# Design review: an antibody Fv against a polymer-forming cytoskeletal protein

The target was a Sphingomonadaceae protein annotated as a polymer-forming cytoskeletal protein, or possibly one domain of it. The site lay mostly on its β-strands, with a few loop residues alongside.

Target sequence: MKLAGTYDCSLQTPLGVKTGSLVVNPSADGESFTGTLSNEMMGTVEIAHGTIDGDMLICSLDVTQPMRMTVTCEVIVDGDMLSGFVKAGMFGEMPLTGRRVS

Starting Fv: VH: QVQLVQSGAEVKKPGASVKVSCKASGYIFTDFSINWMRQAPGQGLEWMGWIYPNPPETKYADKFQGRVTFTLDTSISTAYMELSRLRSDDTAVYYCARFDFVGDDPGDYWGQGTLVTVSS VL: DVVMTQSPLSLPVTLGQPASISCRSSQSFRGEEVLLFLHWYLQKPGQSPQLLIYKLSERFSGVPDRFSGSGSGTDFTLKISRVEAEDVGVYYCMQDILRRPTFGQGTKLEIK

Folding the sequences together gives this model.
Amino acid sequence: MKLAGTYDCSLQTPLGVKTGSLVVNPSADGESFTGTLSNEMMGTVEIAHGTIDGDMLICSLDVTQPMRMTVTCEVIVDGDMLSGFVKAGMFGEMPLTGRRVS
Amino acid sequence: QVQLVQSGAEVKKPGASVKVSCKASGYIFTDFSINWMRQAPGQGLEWMGWIYPNPPETKYADKFQGRVTFTLDTSISTAYMELSRLRSDDTAVYYCARFDFVGDDPGDYWGQGTLVTVSS
Amino acid sequence: DVVMTQSPLSLPVTLGQPASISCRSSQSFRGEEVLLFLHWYLQKPGQSPQLLIYKLSERFSGVPDRFSGSGSGTDFTLKISRVEAEDVGVYYCMQDILRRPTFGQGTKLEIK
């Protein structure tokens, strides 16, 4: 699928820019995906189920670092570039950008 | 306590512009977008777009693209909506809102609304 | 854009009776994570809209448990198990996928 791959991402947080890696593994019908989100602080968080709608990726994650919370992520992929927002309660809305590296 | 306070009612002639302010307090202004909606008399809610403060980024609903401009003054935690080339069917109450539906403690807050009347 | 279509548009109800409001989307919400973008508002007479239900079925702070939301696919429902006088107003469904909110037309609930 054209959205499959590994993306190097930057998230703009109130505590500064955080970098990480997003792996997207689309389902056979291209309507959903699994994957992982990783960085130095958080380790690896599994994306058990995400939705694909055209060029859009939508998922919800439970993270435990730096604290336990649920976040939502909505991004659009245009070629090798990814952009969107991550929403996390007290942290508000955080711009996300990324680039496919594989 | 999150609060959004809007500027007062305006009466305008067709062809003019109006600028509505929305002063935010009670949260970190740069952490959230400000959304703008309007509601014509007796009708439903219509989303006009949003502005995200840092870095500044905007999205406009297609219907308003080219006529609406959102701006900010982060030093006073205030968002502005300017609608140009006003027509009589722009008569409406205009709302600013901060949407937050995520997590265990969501915060959805709306301003009190600003009536803009466009009449000849 | 996702079009949200509400029915009924006018809902007269006797106090203490149940009420049900439907919202249909032009695009299917496939998957639990997409349902997180479906919300309900109440606009009481003379007031700004107020969040009632968010993420399909979660009651906002202070909302009585007689309000419930449900749905999947294109069909969503707000239910009030026993209507009280304070429930009068206009109810809107709203979706905000990709930060492009759209609202239903509204359902005016009145006590008859």
């Amino acid at each position: 699928m054209k959205l499959a791959g590994t993306y190097d991402c930057s998230l703009q947080t109130p505590l500064g820019v955080k970098t990480g890696s997003l792996v997207v593994n689309p389902s056979a019908d291209g309507e959903s995906f699994t994957g992982t989100l990783s960085n130095e602080m958080m380790g690896t968080v599994e994306i058990a189920h995400g939705t694909i709608d055209g060029d859009m990726l939508i998922c919800s994650l439970d993270v435990t670092q730096p604290m336990r919370m649920t976040v939502t992520c909505e991004v659009i992929v245009d070629g090798d570039m990814l952009s969107g927002f991550v929403k996390a309660g007290m942290f508000g809305e955080m711009p996300l950008t990324g680039r496919r590296v594989s | 306590q999150v609060q959004l306070v809007q500027s007062g009612a305006e009466v305008k002639k067709p062809g003019a512009s109006v600028k509505v302010s929305c002063k935010a307090s009670g949260y970190i202004f740069t952490d959230f977008s400000i959304n703008w909606m309007r509601q014509a008399p007796g009708q439903g809610l219509e989303w006009m777009g949003w502005i995200y403060p840092n870095p500044p980024e905007t999205k406009y609903a297609d219907k308003f693209q080219g006529r609406v401009t959102f701006t900010l003054d982060t030093s006073i935690s205030t968002a502005y909506m300017e609608l140009s080339r006003l027509r009589s069917d722009d008569t409406a109450v205009y709302y600013c809102a901060r949407f937050d539906f995520v997590g265990d403690d969501p915060g959805d807050y709306w301003g009190q609304g600003t009536l803009v009347t466009v009449s000849s | 854009d996702v079009v949200m279509t509400q029915s009924p548009l006018s809902l007269p109800v006797t106090l203490g009776q149940p009420a049900s409001i439907s919202c249909r989307s032009s695009q299917s919400f496939r998957g639990e994570e997409v349902l997180l973008f479906l919300h309900w508002y109440l606009q009481k007479p003379g007031q700004s809209p107020q969040l009632l239900i968010y993420k399909l079925s979660e009651r906002f702070s202070g909302v009585p448990d007689r309000f419930s939301g449900s749905g999947s696919g294109t069909d969503f429902t707000l239910k009030i198990s026993r209507v009280e006088a304070e429930d009068v107003g206009v109810y809107y469904c709203m979706q905000d996928i990709l930060r492009r909110p759209t609202f239903g037309q509204g359902t005016k609930l009145e006590i008859k």

All structures and binding changes here came from computational prediction, and none was measured. Numbering is sequential along each chain, and binder residues are marked heavy or light. Each design was made from the best one so far, the incumbent, and compared with it.

## Light CDR1 and the strand around target Thr51

Predicted affinity fell sharply with the substitution of light glutamate 33 to serine. The glutamate had hydrogen-bonded to target His49 and Thr51 and lain against Gly50, Ile58 and Cys59. Serine may have been too short to span that patch, but the variant could not be placed reliably, so its contacts were unknown. The starting design remained the incumbent.

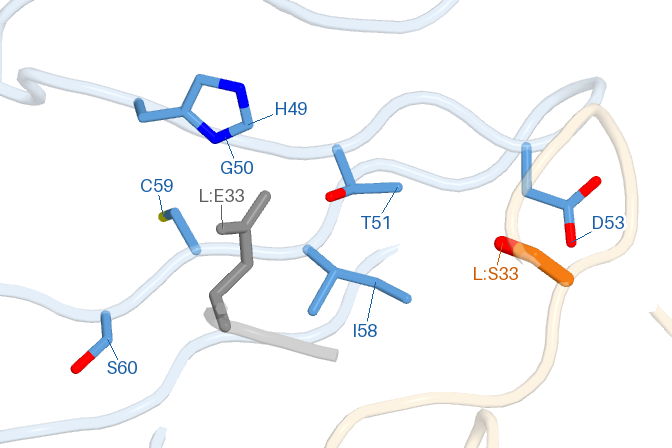
Light glutamate 33 (gray) to serine (orange), overlaid on the incumbent's pose, with target residues including His49, Thr51 and Ile58 in blue. Dashes in these pictures mark polar contacts in a single prediction; some don't hold up in repeat predictions, and the text doesn't count them.

Changing light arginine 30 to tryptophan greatly lowered modelled binding. The arginine had formed a salt bridge with target Glu31 and a backbone hydrogen bond to Thr51. No dependable complex emerged, though a bulky, neutral ring plausibly suited this polar spot poorly.

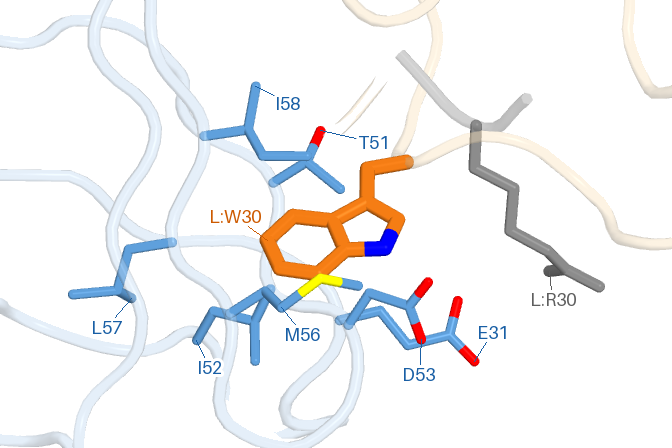
Light arginine 30 to tryptophan, overlaid on the incumbent's pose near target Glu31, Thr51 and Asp53.

## The surface around target Lys87 and Glu93

Computationally, the design carrying heavy valine 102 to threonine and light arginine 99 to histidine bound far less favorably than the incumbent. The valine had rested on target Lys87 and Ala88, while the arginine had lain against Phe85 and Lys87 and paired with Glu93. Added polarity or a lost salt bridge could have been responsible, but the pair gave no reliable structure.

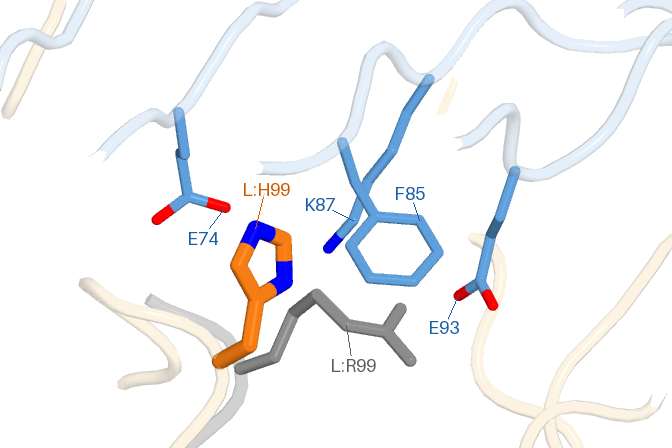
Light arginine 99 to histidine, overlaid on the incumbent's pose near target Phe85, Lys87 and Glu93.

Heavy proline 55 to leucine left the predicted hold on the target much looser. The proline had only grazed target Gln12, and the variant's placement was uncertain, so contacts did not explain the loss. Proline's restricted backbone may have helped shape heavy CDR2.

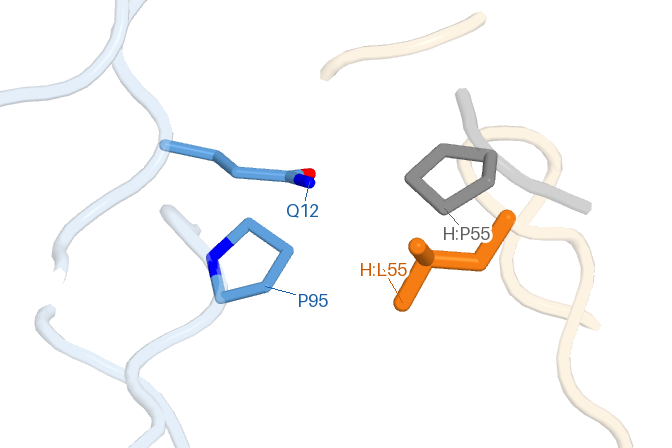
Heavy proline 55 to leucine, with target Gln12 and Pro95.

Per the model, heavy serine 33 to glycine probably cost a great deal of affinity. The serine had hydrogen-bonded to target Glu93 through both backbone and side chain. Glycine lacks the hydroxyl and makes the backbone more flexible, either of which might explain why no clear binding mode was found.

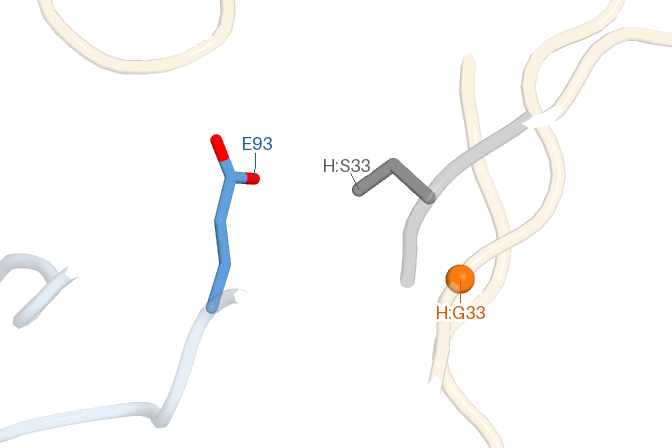
Heavy serine 33 to glycine, with target Glu93.

## The patches at target Ile58 and Phe85

Substituting light glutamate 33 to leucine made the Fv a much weaker predicted binder. Leucine could not reproduce the glutamate's side-chain hydrogen bonds to target His49 and Thr51. These may have mattered in this background, although there was no trustworthy structure to inspect.

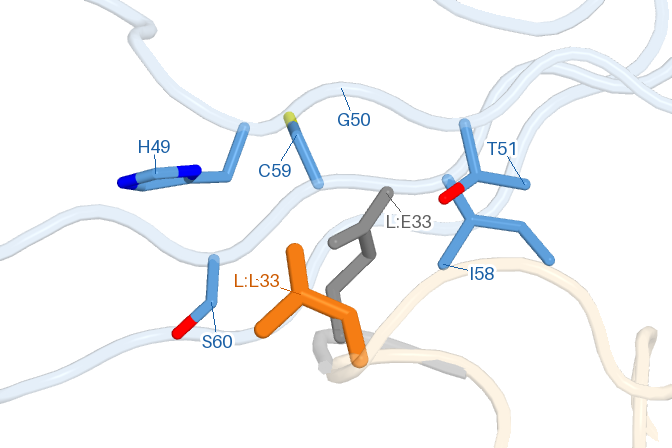
Light glutamate 33 to leucine, with target His49, Thr51 and Ile58.

Predicted affinity dropped steeply for heavy asparagine 54 to glutamine combined with light phenylalanine 37 to asparagine. Heavy Asn54 had made a backbone hydrogen bond to target Gln12, and light Phe37 had covered target Ile58 and Glu74. Losing the ring was a plausible cause, but the complex was poorly defined and neither substitution was tried alone.

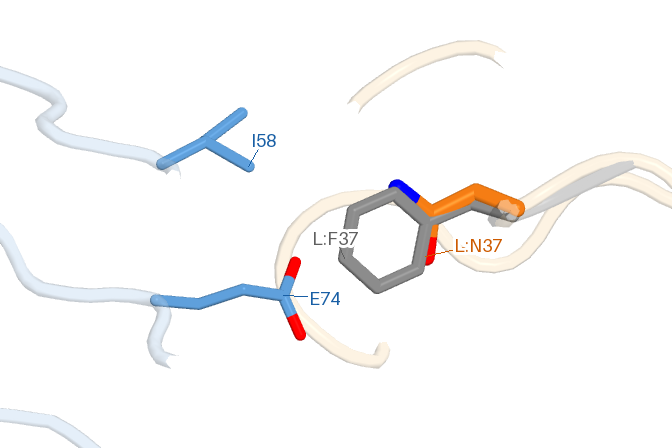
Light phenylalanine 37 to asparagine, overlaid on the incumbent's pose near target Ile58 and Glu74.

Together, heavy tyrosine 52 to isoleucine and light arginine 99 to aspartate greatly reduced computed binding. The tyrosine had contacted target Phe85, Glu93 and Pro95 and hydrogen-bonded to the Glu93 backbone. Isoleucine offered neither ring nor hydroxyl, and aspartate would have put a negative charge near target Glu93. With no settled pose, both explanations remained inferences.

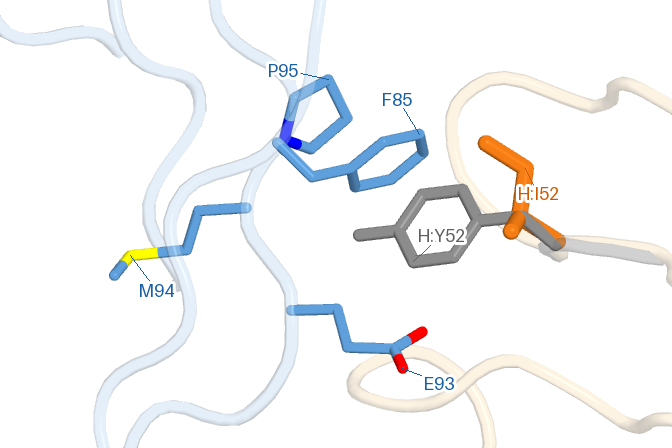
Heavy tyrosine 52 to isoleucine, overlaid on the incumbent's pose near target Phe85, Glu93 and Pro95.

In the prediction, light arginine 99 to isoleucine alone bound far worse than the incumbent. It removed a like charge beside target Lys87 but also the salt bridge to Glu93, and the Fv could no longer be placed with confidence. The arginine's reach and pairing apparently outweighed any repulsion.

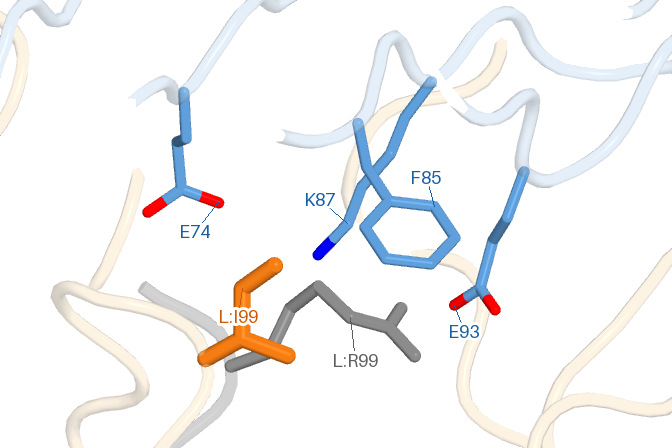
Light arginine 99 to isoleucine, overlaid on the incumbent's pose near target Phe85, Lys87 and Glu93.

## The heavy and light CDR1 loops

Heavy serine 33 to tyrosine with heavy proline 55 to asparagine loosened the modelled grip severely. A large ring may not have fitted where the serine met target Glu93, though no firm structure showed this. Both positions had already suffered from single substitutions, so either could have contributed.

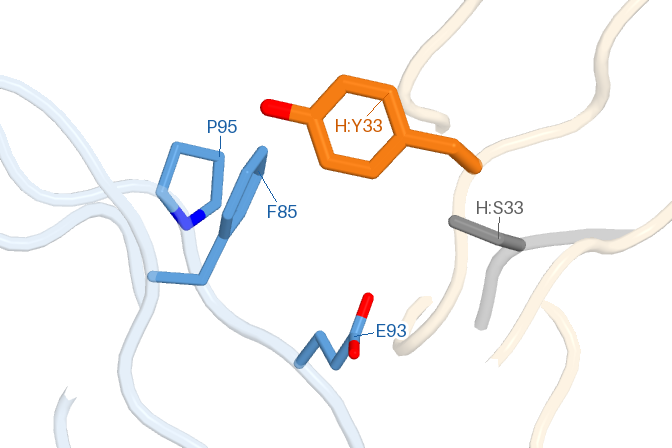
Heavy serine 33 to tyrosine, with target Phe85, Glu93 and Pro95.

According to the model, heavy aspartate 31 to tyrosine with light leucine 36 to asparagine probably boosted affinity. Heavy Tyr31 kept the backbone-to-backbone hydrogen bond with target Glu93 and added packing against Pro14 and Phe91, nonpolar partners suited to an aromatic ring. Light Leu36 had only brushed target Ser60 and Thr72, and the asparagine brushed just Ser60.

Elsewhere, heavy Val102 lost target Ala88, and light Glu33 lost target Gly50 and its bond to the Thr51 backbone. The tyrosine seemed the likelier source of the gain, but no design isolated it. Both substitutions passed into the new incumbent.

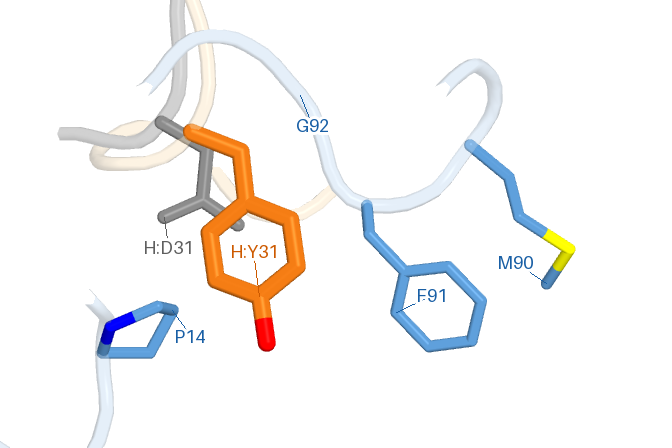
Heavy aspartate 31 to tyrosine, with target Pro14, Met90 and Phe91.

Substituting light serine 28 to lysine and light arginine 30 to lysine gave a stronger predicted binder. In the incumbent, light Arg30 had only skimmed target Thr51 and Asp53, whereas light Lys30 settled against Asp53 in a salt bridge. Light Ser28 had grazed that same aspartate, and its replacement made no consistent contact. Better charge pairing may have helped, though the two effects could not be separated. Both lysines were carried forward.

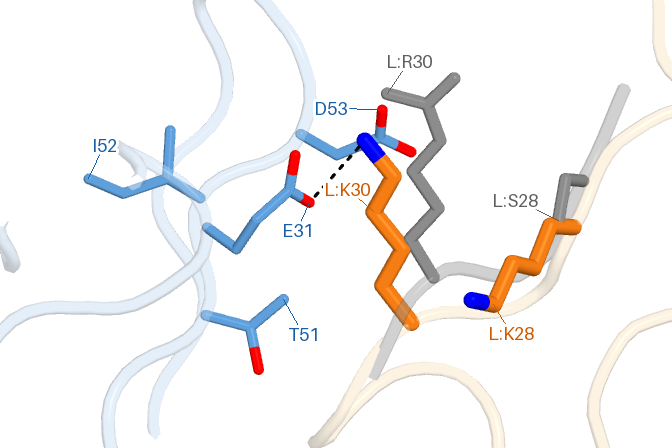
Light serine 28 and arginine 30 to lysine, with target Glu31, Thr51 and Asp53.

## Light CDR3 and the strand around target Val75

Predicted affinity rose with light leucine 98 to methionine. The methionine preserved the leucine's packing against target Met56, Glu74 and Ile76 and its backbone hydrogen bond to Glu74, and it also reached Val75. A longer, flexible chain probably followed this largely nonpolar surface better. Heavy Glu57 gained contact with target Phe85 and light Glu33 regained target Gly50, while light Ile97 lost target Met56 and light Arg99 again approached the like charge of target Lys87. This design became the incumbent.

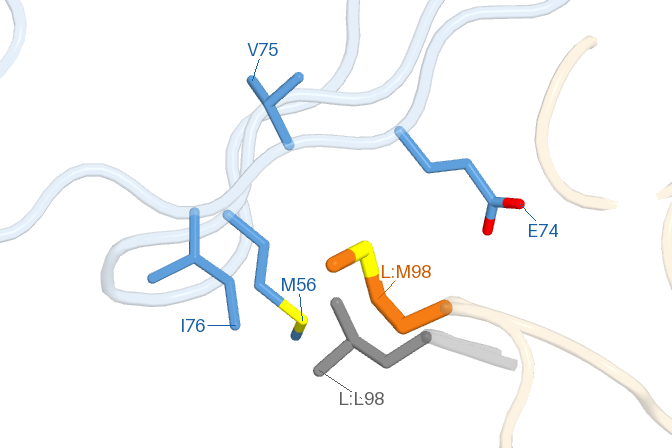
Light leucine 98 to methionine, with target Met56, Glu74, Val75 and Ile76.

## The polar contacts at target Glu93 and Thr51

Heavy serine 33 to asparagine with light glycine 31 to asparagine lowered computed binding by a wide margin. Heavy Asn33 lost the serine's hydrogen bonds and scarcely met target Glu93, and light Asn31 gave up the glycine's faint contact with target Thr51. Heavy Tyr52 and Glu57 left target Phe85 and gained Met94 and Pro95, respectively. This suggested a shift in how the heavy chain sat, though the light substitution could also have mattered.

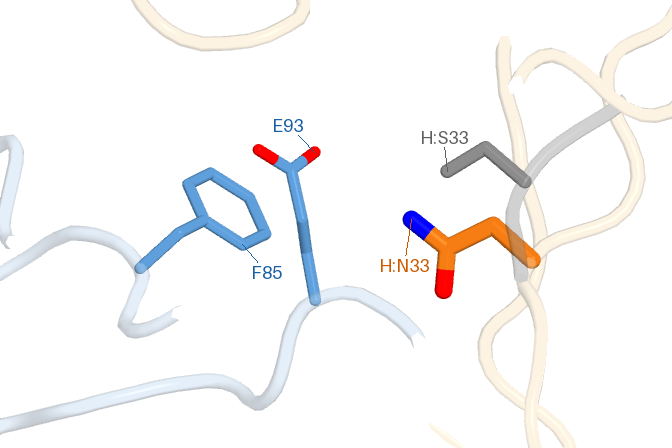
Heavy serine 33 to asparagine, with target Phe85 and Glu93.

Computationally, light glutamate 33 to leucine, repeated in this newer background, bound comparably to the incumbent. Leucine exchanged the contact with target Gly50 and the hydrogen bonds to Thr51 for packing against Cys59. Light Lys30 also lost its bond to target Thr51, and light Met98 lost target Ile76. The intervening substitutions may have made the glutamate less essential than it was at the start. The leucine was not kept.

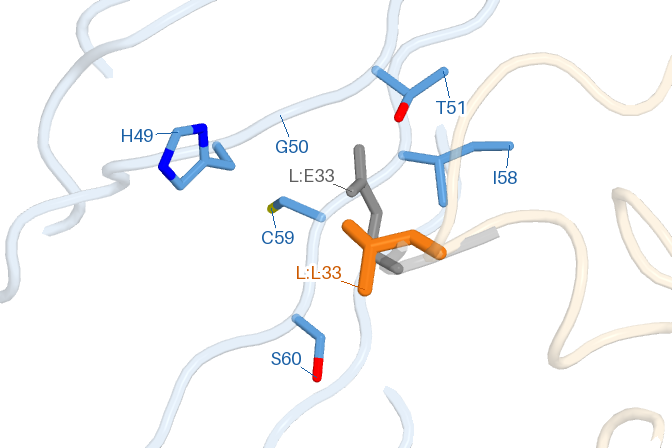
Light glutamate 33 to leucine, with target Gly50, Thr51 and Cys59.

Heavy valine 102 to isoleucine with light arginine 99 to lysine left the predicted hold far weaker. Both original residues had lain against target Lys87. Isoleucine might have crowded that spot, or lysine might have paired less well with target Glu93, but the uncertain complex could not distinguish these possibilities.

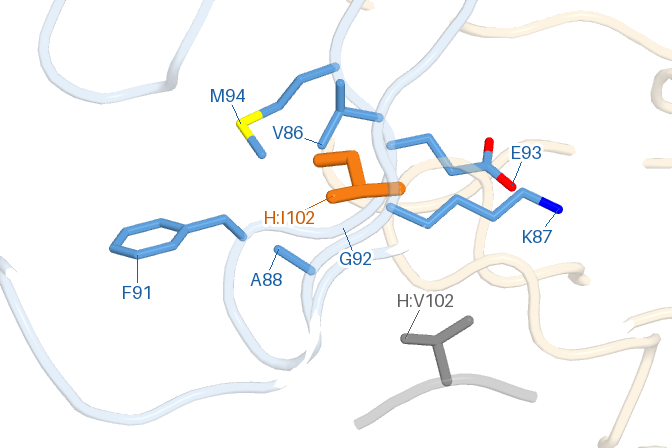
Heavy valine 102 to isoleucine, overlaid on the incumbent's pose near target Lys87, Ala88 and Glu93.

The model indicated that heavy serine 33 to leucine probably cut affinity sharply. Leucine kept the backbone hydrogen bond to target Glu93 but replaced the hydroxyl's bond with nonpolar packing, presumably a poor match for a carboxylate. Heavy Phe32 lost target Glu93 and heavy Glu57 lost target Phe85. A new salt bridge from light Arg99 to target Glu74 evidently did not compensate, and the incumbent stood.

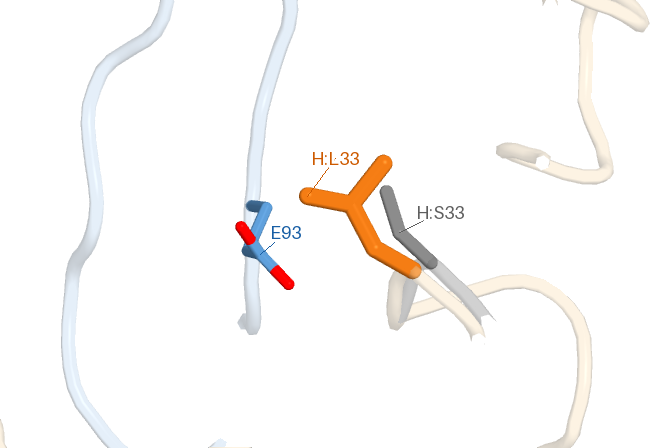
Heavy serine 33 to leucine, with target Glu93.

## The whole interface

The best design carried heavy Tyr31 with light Lys28, Lys30, Asn36 and Met98, and was predicted to bind far better than the start, with a confidently modelled interface.

Final Fv: VH: QVQLVQSGAEVKKPGASVKVSCKASGYIFTYFSINWMRQAPGQGLEWMGWIYPNPPETKYADKFQGRVTFTLDTSISTAYMELSRLRSDDTAVYYCARFDFVGDDPGDYWGQGTLVTVSS VL: DVVMTQSPLSLPVTLGQPASISCRSSQKFKGEEVLNFLHWYLQKPGQSPQLLIYKLSERFSGVPDRFSGSGSGTDFTLKISRVEAEDVGVYYCMQDIMRRPTFGQGTKLEIK

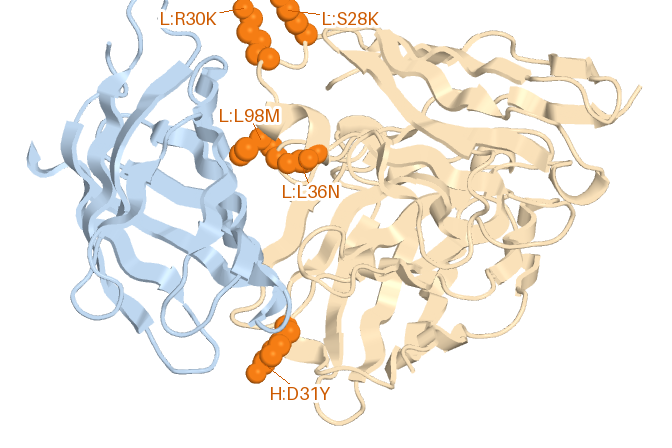
The final complex, with the target pale blue, the binder pale orange and side chains that differ from the start as orange spheres.

The predictions favored a binder that surrounded target Glu93 with a small hydroxyl side chain at heavy 33, a backbone hydrogen bond from heavy 31 and an arginine at light 99. Every design replacing heavy Ser33, heavy Pro55 or light Arg99 fared far worse, making these the clearest substitutions to avoid. Heavy Tyr52, heavy Val102 and light Phe37 supplied packing that looked worth keeping, although each was changed only in a pair.

Around that core, the predictions favored methionine at light 98 and, on evidence from paired substitutions, an aromatic ring at heavy 31 against target Pro14 and Phe91. Light 30 did better with a flexible, positive side chain than with tryptophan, though its salt bridge to target Asp53 was absent from the final model, where it bonded to Thr51 through its backbone. Glutamate was the safest choice at light 33, where leucine was tolerated only in the improved background.